# Interface chemistry of a minibinder against a Clostridiaceae HD domain-containing protein

The target was an HD domain-containing protein from Clostridiaceae, possibly represented by a single domain. Its binding site was largely helical, mixing aromatic and aliphatic side chains with acidic ones.

Target sequence: MKLYRSNKIFDDLGMLEKAYNLALSAHRNQKRKSGEDYVTHAINVAIILAEMEADEETIIAGLLHDIIEEKTGVTLKEVEESFSLKIAKMIDDVTNFNDKYSKIINKESFDEHAIMIKLADRLHNMRTIEFMDSQRWNEKAKETIEIFSTIAAKLNNSKLKIELNNLALKYV

Starting binder sequence: SLREYFARDPEFDEEDIELLLEWARRLYAAHGLPYPDPPDTPEERKIAEYAKPFVRILRVILRRRRQ

Co-folded model of the target and the binder:
């Protein structure tokens, strides 16, 4: 009885399950500087997005957001075919974020869902910044305050703005 | 047992454990492994530990759907 109910939940969320298994497989031999499996980062981004009330497609894109950048062998075309064009586009936008962040500050043309993913990505990186090369700490902290906290404020997410600032101020 | 393994973690209540058990069964099957009772090898324990973060995602989604 309980097993069948739980199984129905997983059938209803089949695309999320598929994305989780892909993330585990694609990152299986990759480690963070902390020594943890790299997939832990992807998973935490997805958790943060769920807490931010992101839709399922955005959570999936967040879970998969580093799959291209980290040279896992998975392509954007494979993501499009396995999931959707919308998810593949979100991942592409996140991957190219640094080339476009000036447009985000001054324009409304950047996809809101990709912005959410990048905010969640930055939050997890700031929560784990002590494992990064210490020479990068100050630059990442300043960027977080000047760019990402400002974006969080524009989205009216005061909890995110406050946490980003509190984490970053330790390294400025 | 696997239930006892998950029950040692105070983060998860009875509803979470039911999700963990079903998700773990699906994960072990996806990895071509028999269902362990309990997880004894490093690989079996690693897979059990990967069930936990997925349930964290699921319980947020399910809580939102119940509103």
């Amino acid at each position: 009885m309980k097993l069948y109910r739980s199984n129905k939940i997983f059938d209803d969320l089949g695309m999320l399950e598929k994305a989780y298994n892909l993330a585990l497989s694609a990152h299986r031999n990759q480690k963070r500087k902390s020594g943890e499996d790299y997939v832990t980062h992807a998973i935490n981004v997805a958790i943060i997005l769920a807490e931010m009330e992101a839709d399922e497609e955005t959570i999936i894109a967040g879970l998969l957001h580093d799959i291209i950048e980290e040279k896992t062998g998975v392509t954007l075309k494979e993501v499009e075919e396995s999931f959707s064009l919308k998810i593949a586009k979100m991942i592409d936008d996140v991957t190219n974020f640094n080339d476009k962040y000036s447009k985000i500050i001054n324009k409304e043309s950047f996809d809101e869902h990709a912005i959410m993913i990048k905010l969640a990505d930055r939050l997890h990186n700031m929560r784990t910044i002590e494992f990064m090369d210490s020479q990068r700490w100050n630059e990442k902290a300043k960027e977080t305050i000047e760019i990402f906290s400002t974006i969080a404020a524009k989205l009216n997410n005061s909890k995110l703005k406050i946490e980003l600032n509190n984490l970053a101020l330790k390294y400025v | 047992s696997l239930r006892e393994y998950f029950a040692r973690d105070p983060e998860f209540d009875e509803e979470d454990i039911e999700l963990l058990l079903e998700w773990a069964r699906r994960l072990y099957a996806a990895h071509g492994l028999p269902y362990p009772d309990p997880p004894d090898t490093p690989e079996e324990r690693k897979i059990a530990e990967y069930a936990k973060p997925f349930v964290r995602i699921l319980r947020v989604i399910l809580r939102r759907r119940r509103q």

All structures and binding changes described here were computed rather than measured. The starting binder faced target F10, E17 and Y20 with helix 2, while helix 3 extended from target D37 past I43 and I47 to E53. Mutations always refer to the binder, and each mutant was built from and compared with the reference, the best design up to that point.

## 1. L58E+R64Y

The likely result of L58E+R64Y was a loss in predicted affinity. Binder residue 58 left target F10 for L13, Y64 lacked the arginine's hydrogen bonds to the target backbone at A50 and A54, and the binder shifted. A carboxylate beside leucine may have been costly, but neither mutation was isolated. The starting design remained the reference.

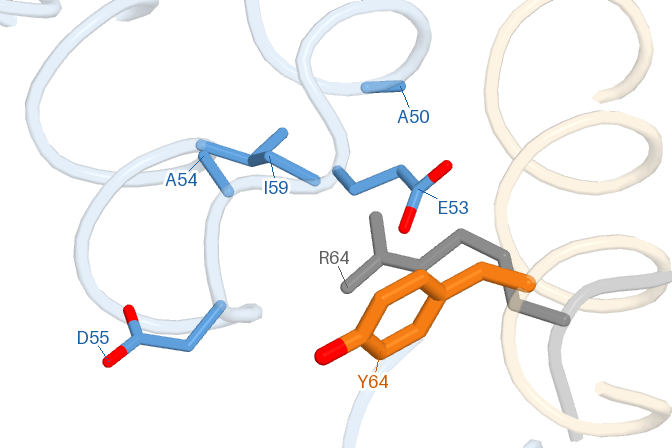
R64Y near target A50, E53 and A54, with the old side chain gray, the new one orange and target residues blue. Only one of the repeated predictions is pictured each time, with dashes for its possible hydrogen bonds; the description keeps to bonds found in a majority of the models.

## 2. F54Y+I57V

With F54Y+I57V, the binder was predicted to grip the target about as well as before. Y54 kept target L16, E17 and Y20 but lost F10, while the shorter V57 exchanged target I47 for I43 and A46. These conservative mutations apparently just redistributed the packing, and were not kept.

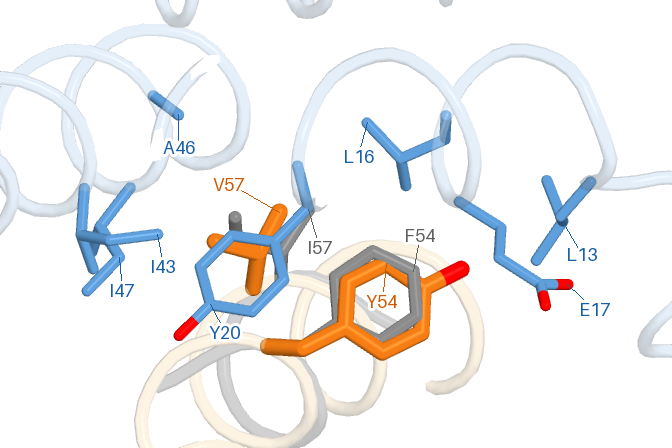
F54Y+I57V among target L16, E17, Y20, I43, A46 and I47.

## 3. E22Y+F54E

When E22Y+F54E was applied, binding was expected to weaken greatly. Y22 lost the glutamate's contacts with target N7 and F10, and E54 reached only target Y20. Replacing an aromatic ring with an acid near target L16 and E17 was a plausible cause, although E22Y may have contributed. The pair was discarded.

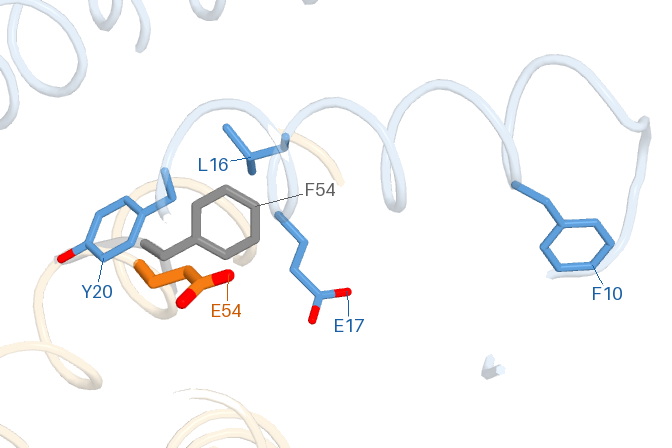
F54E beside target F10, L16, E17 and Y20.

## 4. K46H+F54L

K46H+F54L made no real difference to computed affinity and was set aside. H46 replaced the salt bridge to target D37 with a hydrogen bond. L54 lost target F10 and E17 but still lay against L16 and Y20, suggesting that an aliphatic side chain could suffice in this setting.

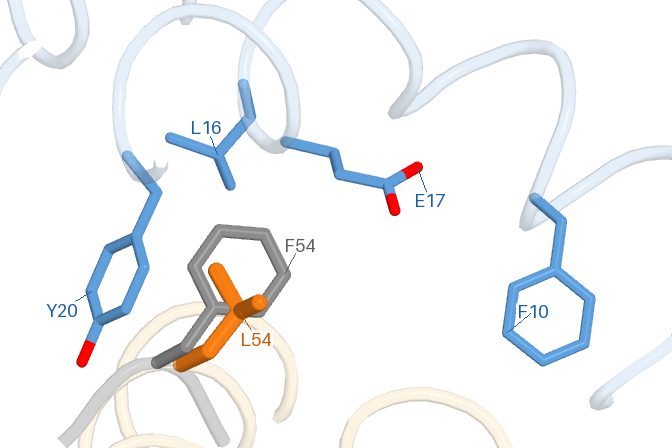
F54L beside target F10, L16, E17 and Y20.

## 5. R65G

With R65G, the modelled grip was about the same, and the reference stood. Glycine gave up the arginine's packing against target L13, which binder L58 now touched. This side chain near the binder's C-terminus therefore seemed dispensable.

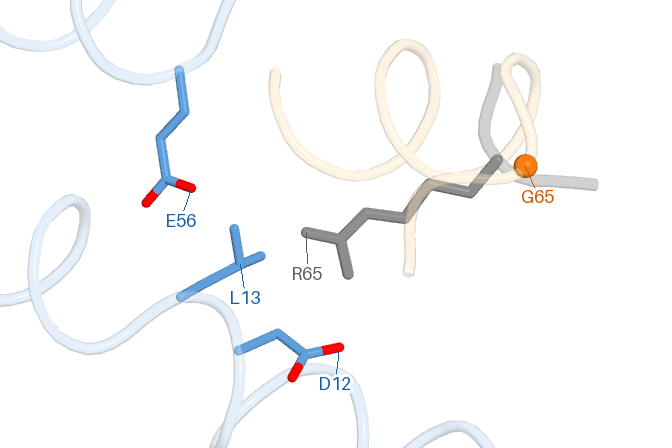
R65G near target D12, L13 and E56.

## 6. L19F+K46E

Introducing L19F+K46E was predicted to weaken binding. L19 had only grazed target S6, I9 and F10, whereas F19 met target Y4; the binder moved, and its E22, W23 and R26 all lost target F10. E46 also turned the salt bridge with target D37 into a close approach of like charges. Either bulk or repulsion could explain the loss, and neither mutation was kept.

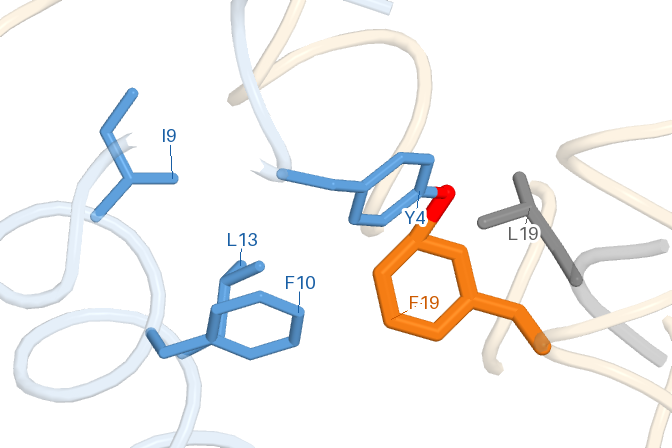
L19F among target Y4, I9, F10 and L13.

## 7. L19G+R64Q

For L19G+R64Q, the prediction was essentially unchanged affinity, so the reference was retained. G19 lay at the fringe of target Y4 and F10, and Q64 hydrogen-bonded to the target backbone at E53 and A54. Little packing had been at stake at binder position 19, and a neutral amide apparently could stand in for arginine.

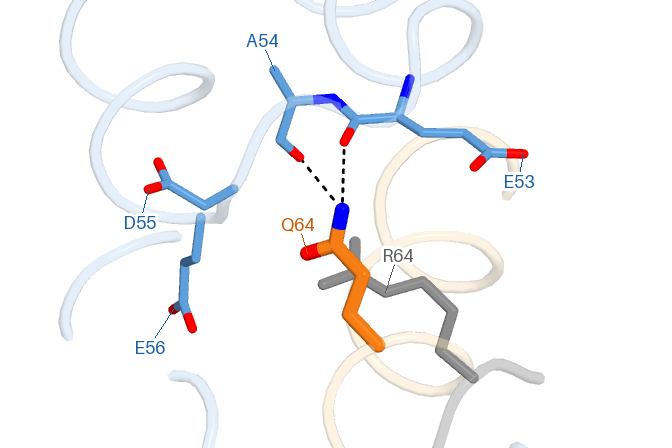
R64Q near target E53 and A54, with the old binder superimposed on the new pose.

## 8. K46E

With K46E alone, the binder was expected to hold about as firmly, and the mutation was not adopted. E46 lost the salt bridge to target D37 and found no stable partner. The bridge thus appeared to matter little, implicating L19F, or the combination, in mutant 6.

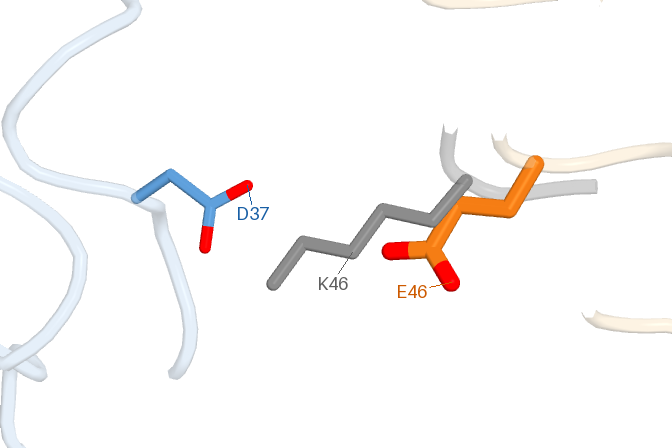
K46E and target D37.

## 9. W23R+P53V

Under W23R+P53V, predicted binding persisted at about the same level, leaving the reference in place. R23 traded packing against target F10, E17 and Y20 for contact with L13 and a salt bridge to E17, while V53 added target I47 to I43. The binder repositioned, bringing its L27 and H31 to target Y20, so gains may have offset losses.

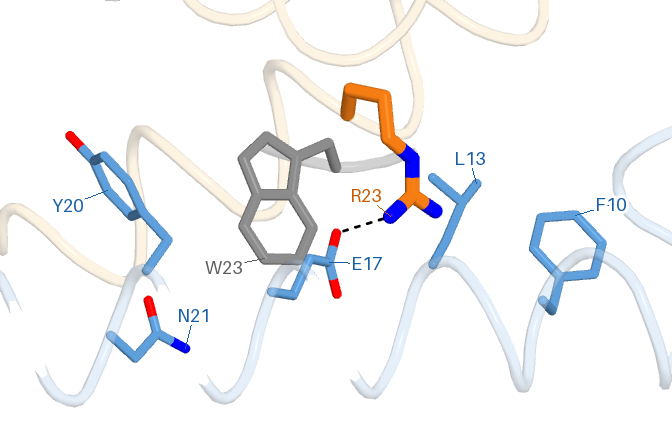
W23R among target F10, L13, E17 and Y20.

## 10. V60P

V60P produced a large gain in predicted affinity and became the reference. Proline touched target A50 and E51, just as valine had; elsewhere, binder Y50 gained target I43 and binder I61 lost target L13. These contacts did not explain so large an effect. Proline often bends a helix, and may have altered how helix 3 was seated.

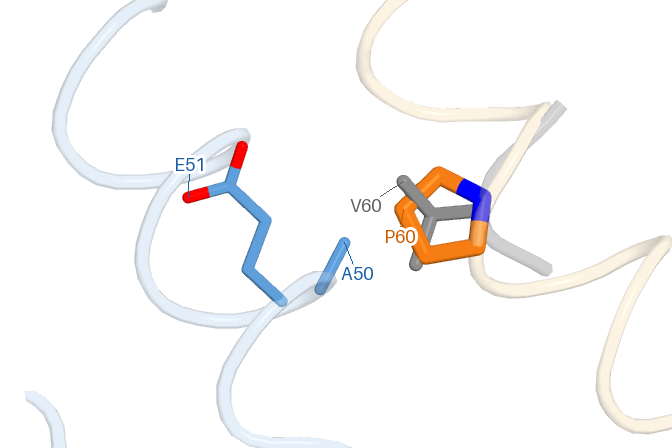
V60P against target A50 and E51.

## 11. I61K+R64G

With I61K+R64G, the modelled grip was far weaker, and the pair was rejected. K61 only brushed target I59, against which isoleucine had packed, and G64 lost both the contact with target E53 and the hydrogen bond to the target A54 backbone. Binder P60 also lost target E51. Charge at a hydrophobic contact and a helix-loosening glycine could each have contributed.

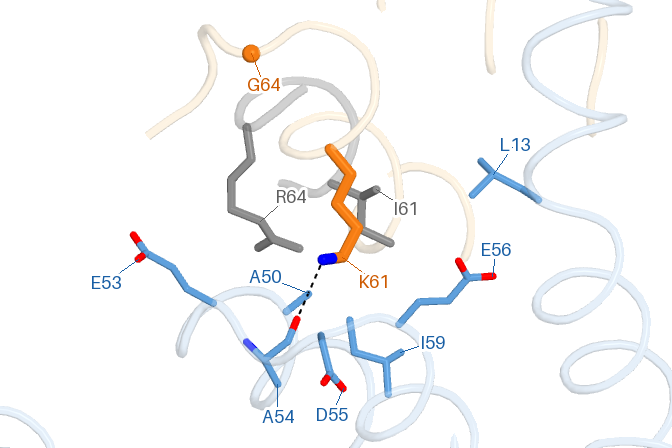
I61K+R64G near target L13, E53, A54 and I59.

## 12. E22D+K46R

When E22D+K46R was applied, binding was expected to weaken, so the reference stayed. The shorter D22 no longer reached target F10, and R46 did not maintain the salt bridge to target D37. Since that bridge had been expendable in mutant 8, E22D was the likelier cause, though it was not tested alone.

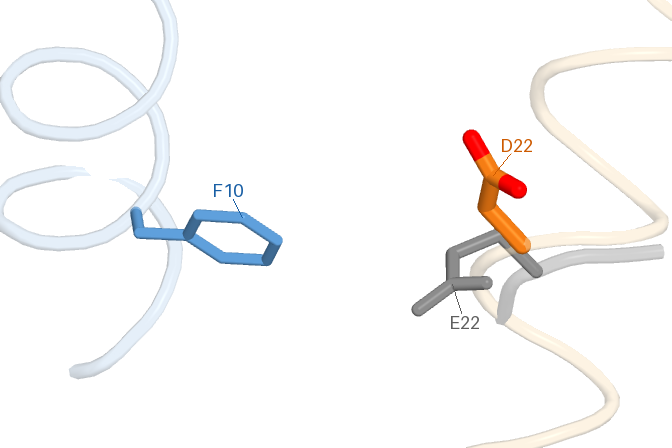
E22D beside target F10.

## 13. W23V+F54Y

The computed effect of W23V+F54Y was a gain in affinity, and both mutations joined V60P in the reference. The smaller V23 kept target F10 but released E17. Y54 preserved packing against target L16, E17 and Y20 and added a hydrogen bond to the E17 backbone. As F54Y had brought no gain in mutant 2, it may have needed the room left by tryptophan, although the designs also differed elsewhere.

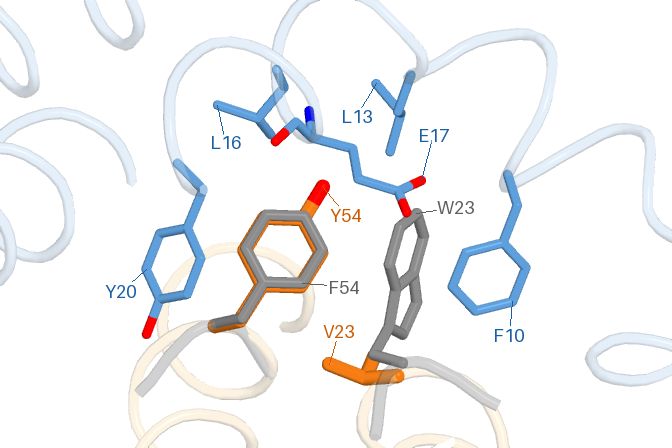
W23V+F54Y among target F10, L16, E17 and Y20.

## 14. E15T

With E15T, the binder was predicted to grip much as before, and the mutation was dropped. Neither side chain made lasting contact with the target in this comparison, consistent with a peripheral position on helix 2.

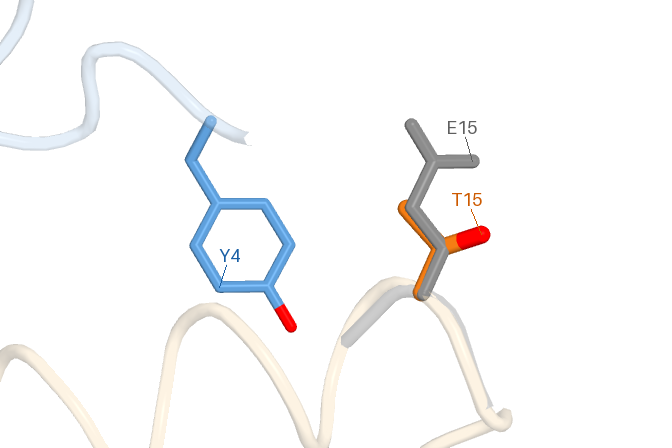
E15T near target Y4.

## 15. Y50F

After Y50F, modelled binding held roughly steady, and the reference kept its tyrosine. Removing the hydroxyl eliminated the hydrogen bond to target D37, but packing against target L24, V39 and I43 survived, as did the backbone hydrogen bond to target Y20. The ring appeared to matter more than its polar tip.

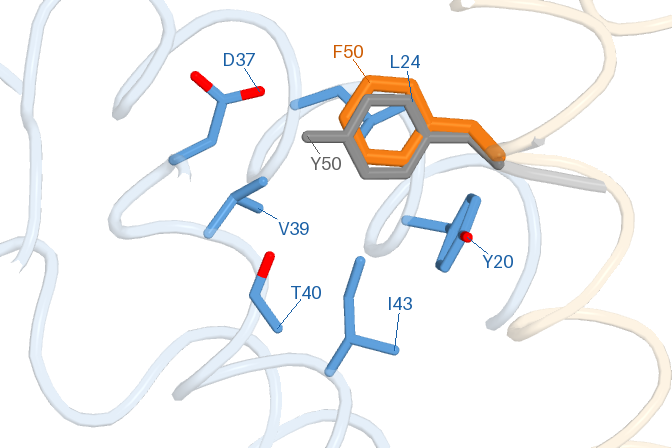
Y50F among target Y20, L24, D37, V39 and I43.

## 16. Y54L+R64Y

Y54L+R64Y gave a large loss in predicted affinity and was discarded. L54 lost both packing and hydrogen bonding with target E17, and Y64 lost the hydrogen bonds to the target backbone at E53 and A54. The binder shifted, as it had with R64Y in mutant 1. Leucine had been tolerated in mutant 4, so the loss may have reflected Y64, or a greater need for a ring at binder position 54 once W23 was gone.

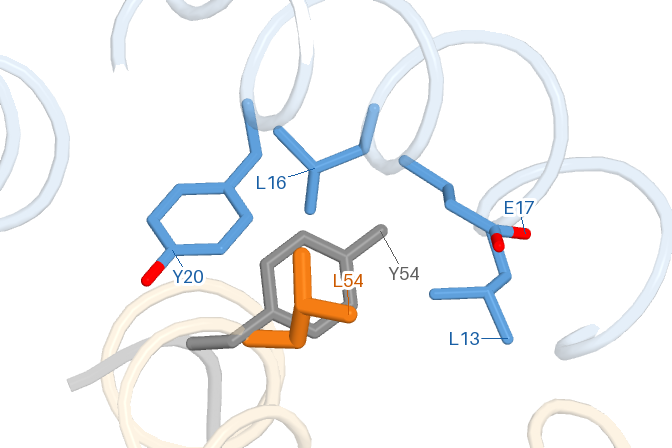
Y54L beside target L13, L16, E17 and Y20.

## 17. D16E+P53G

With D16E+P53G, the binder was predicted to grip better, and this mutant became the reference. Binder residue 16 had no persistent target contact before or after. G53 gave up proline's packing against target I43 and merely skimmed the surface, while binder I61 regained target L13. Removing this proline may have let helix 3 settle differently, but the contacts did not establish a cause.

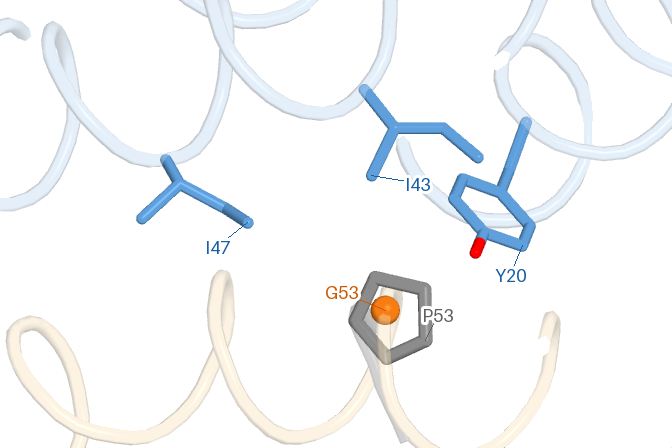
P53G near target Y20, I43 and I47.

## 18. R64E

When R64E was applied, computed binding remained about the same, and the mutation was not carried forward. E64 still rested against target E53 despite their like charges, suggesting that a positive charge was unnecessary there.

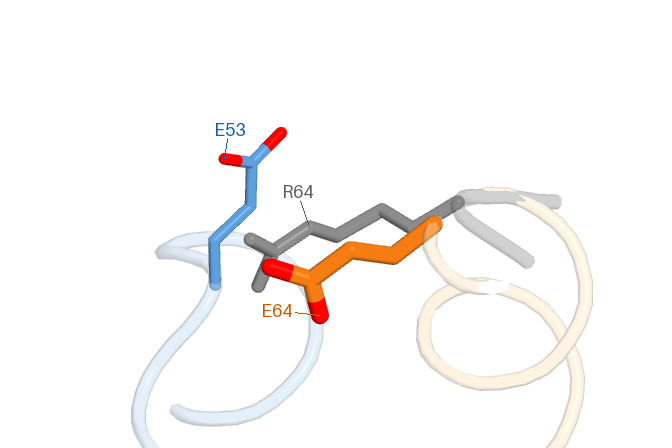
R64E beside target E53.

## The final design and the target's preferences

The best design was mutant 17, which carried D16E+W23V+P53G+F54Y+V60P and was predicted to bind far better than the starting binder.

Final binder sequence: SLREYFARDPEFDEEEIELLLEVARRLYAAHGLPYPDPPDTPEERKIAEYAKGYVRILRPILRRRRQ

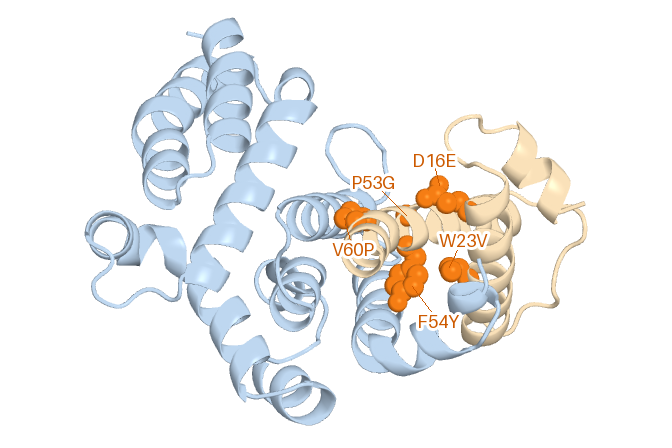
The final complex, with the target pale blue, the binder pale orange and side chains that differ from the start as orange spheres.

The predictions favored a largely hydrophobic face on binder helix 3: an aromatic ring at position 50 against target L24 and V39, tyrosine at 54 against target L16, E17 and Y20, and aliphatic residues at 57 and 61 near target I47 and I59. Proline at binder position 60 was the only single mutation to bring a gain; V23 was favored together with Y54, and G53 together with E16. On helix 2, the preferred binder surrounded target F10 with its L19, E22, V23 and R26, the last also forming a salt bridge with target E17.

Binder positions 46 and 64 tolerated charge reversal, and positions 15 and 65 tolerated loss of charge. The changes to avoid, all inferred from paired mutations, were charged residues at binder positions 54, 58 and 61, aromatic bulk at 19 or 64, glycine at 64, replacement of E22, and loss of the ring at 54 once residue 23 was small.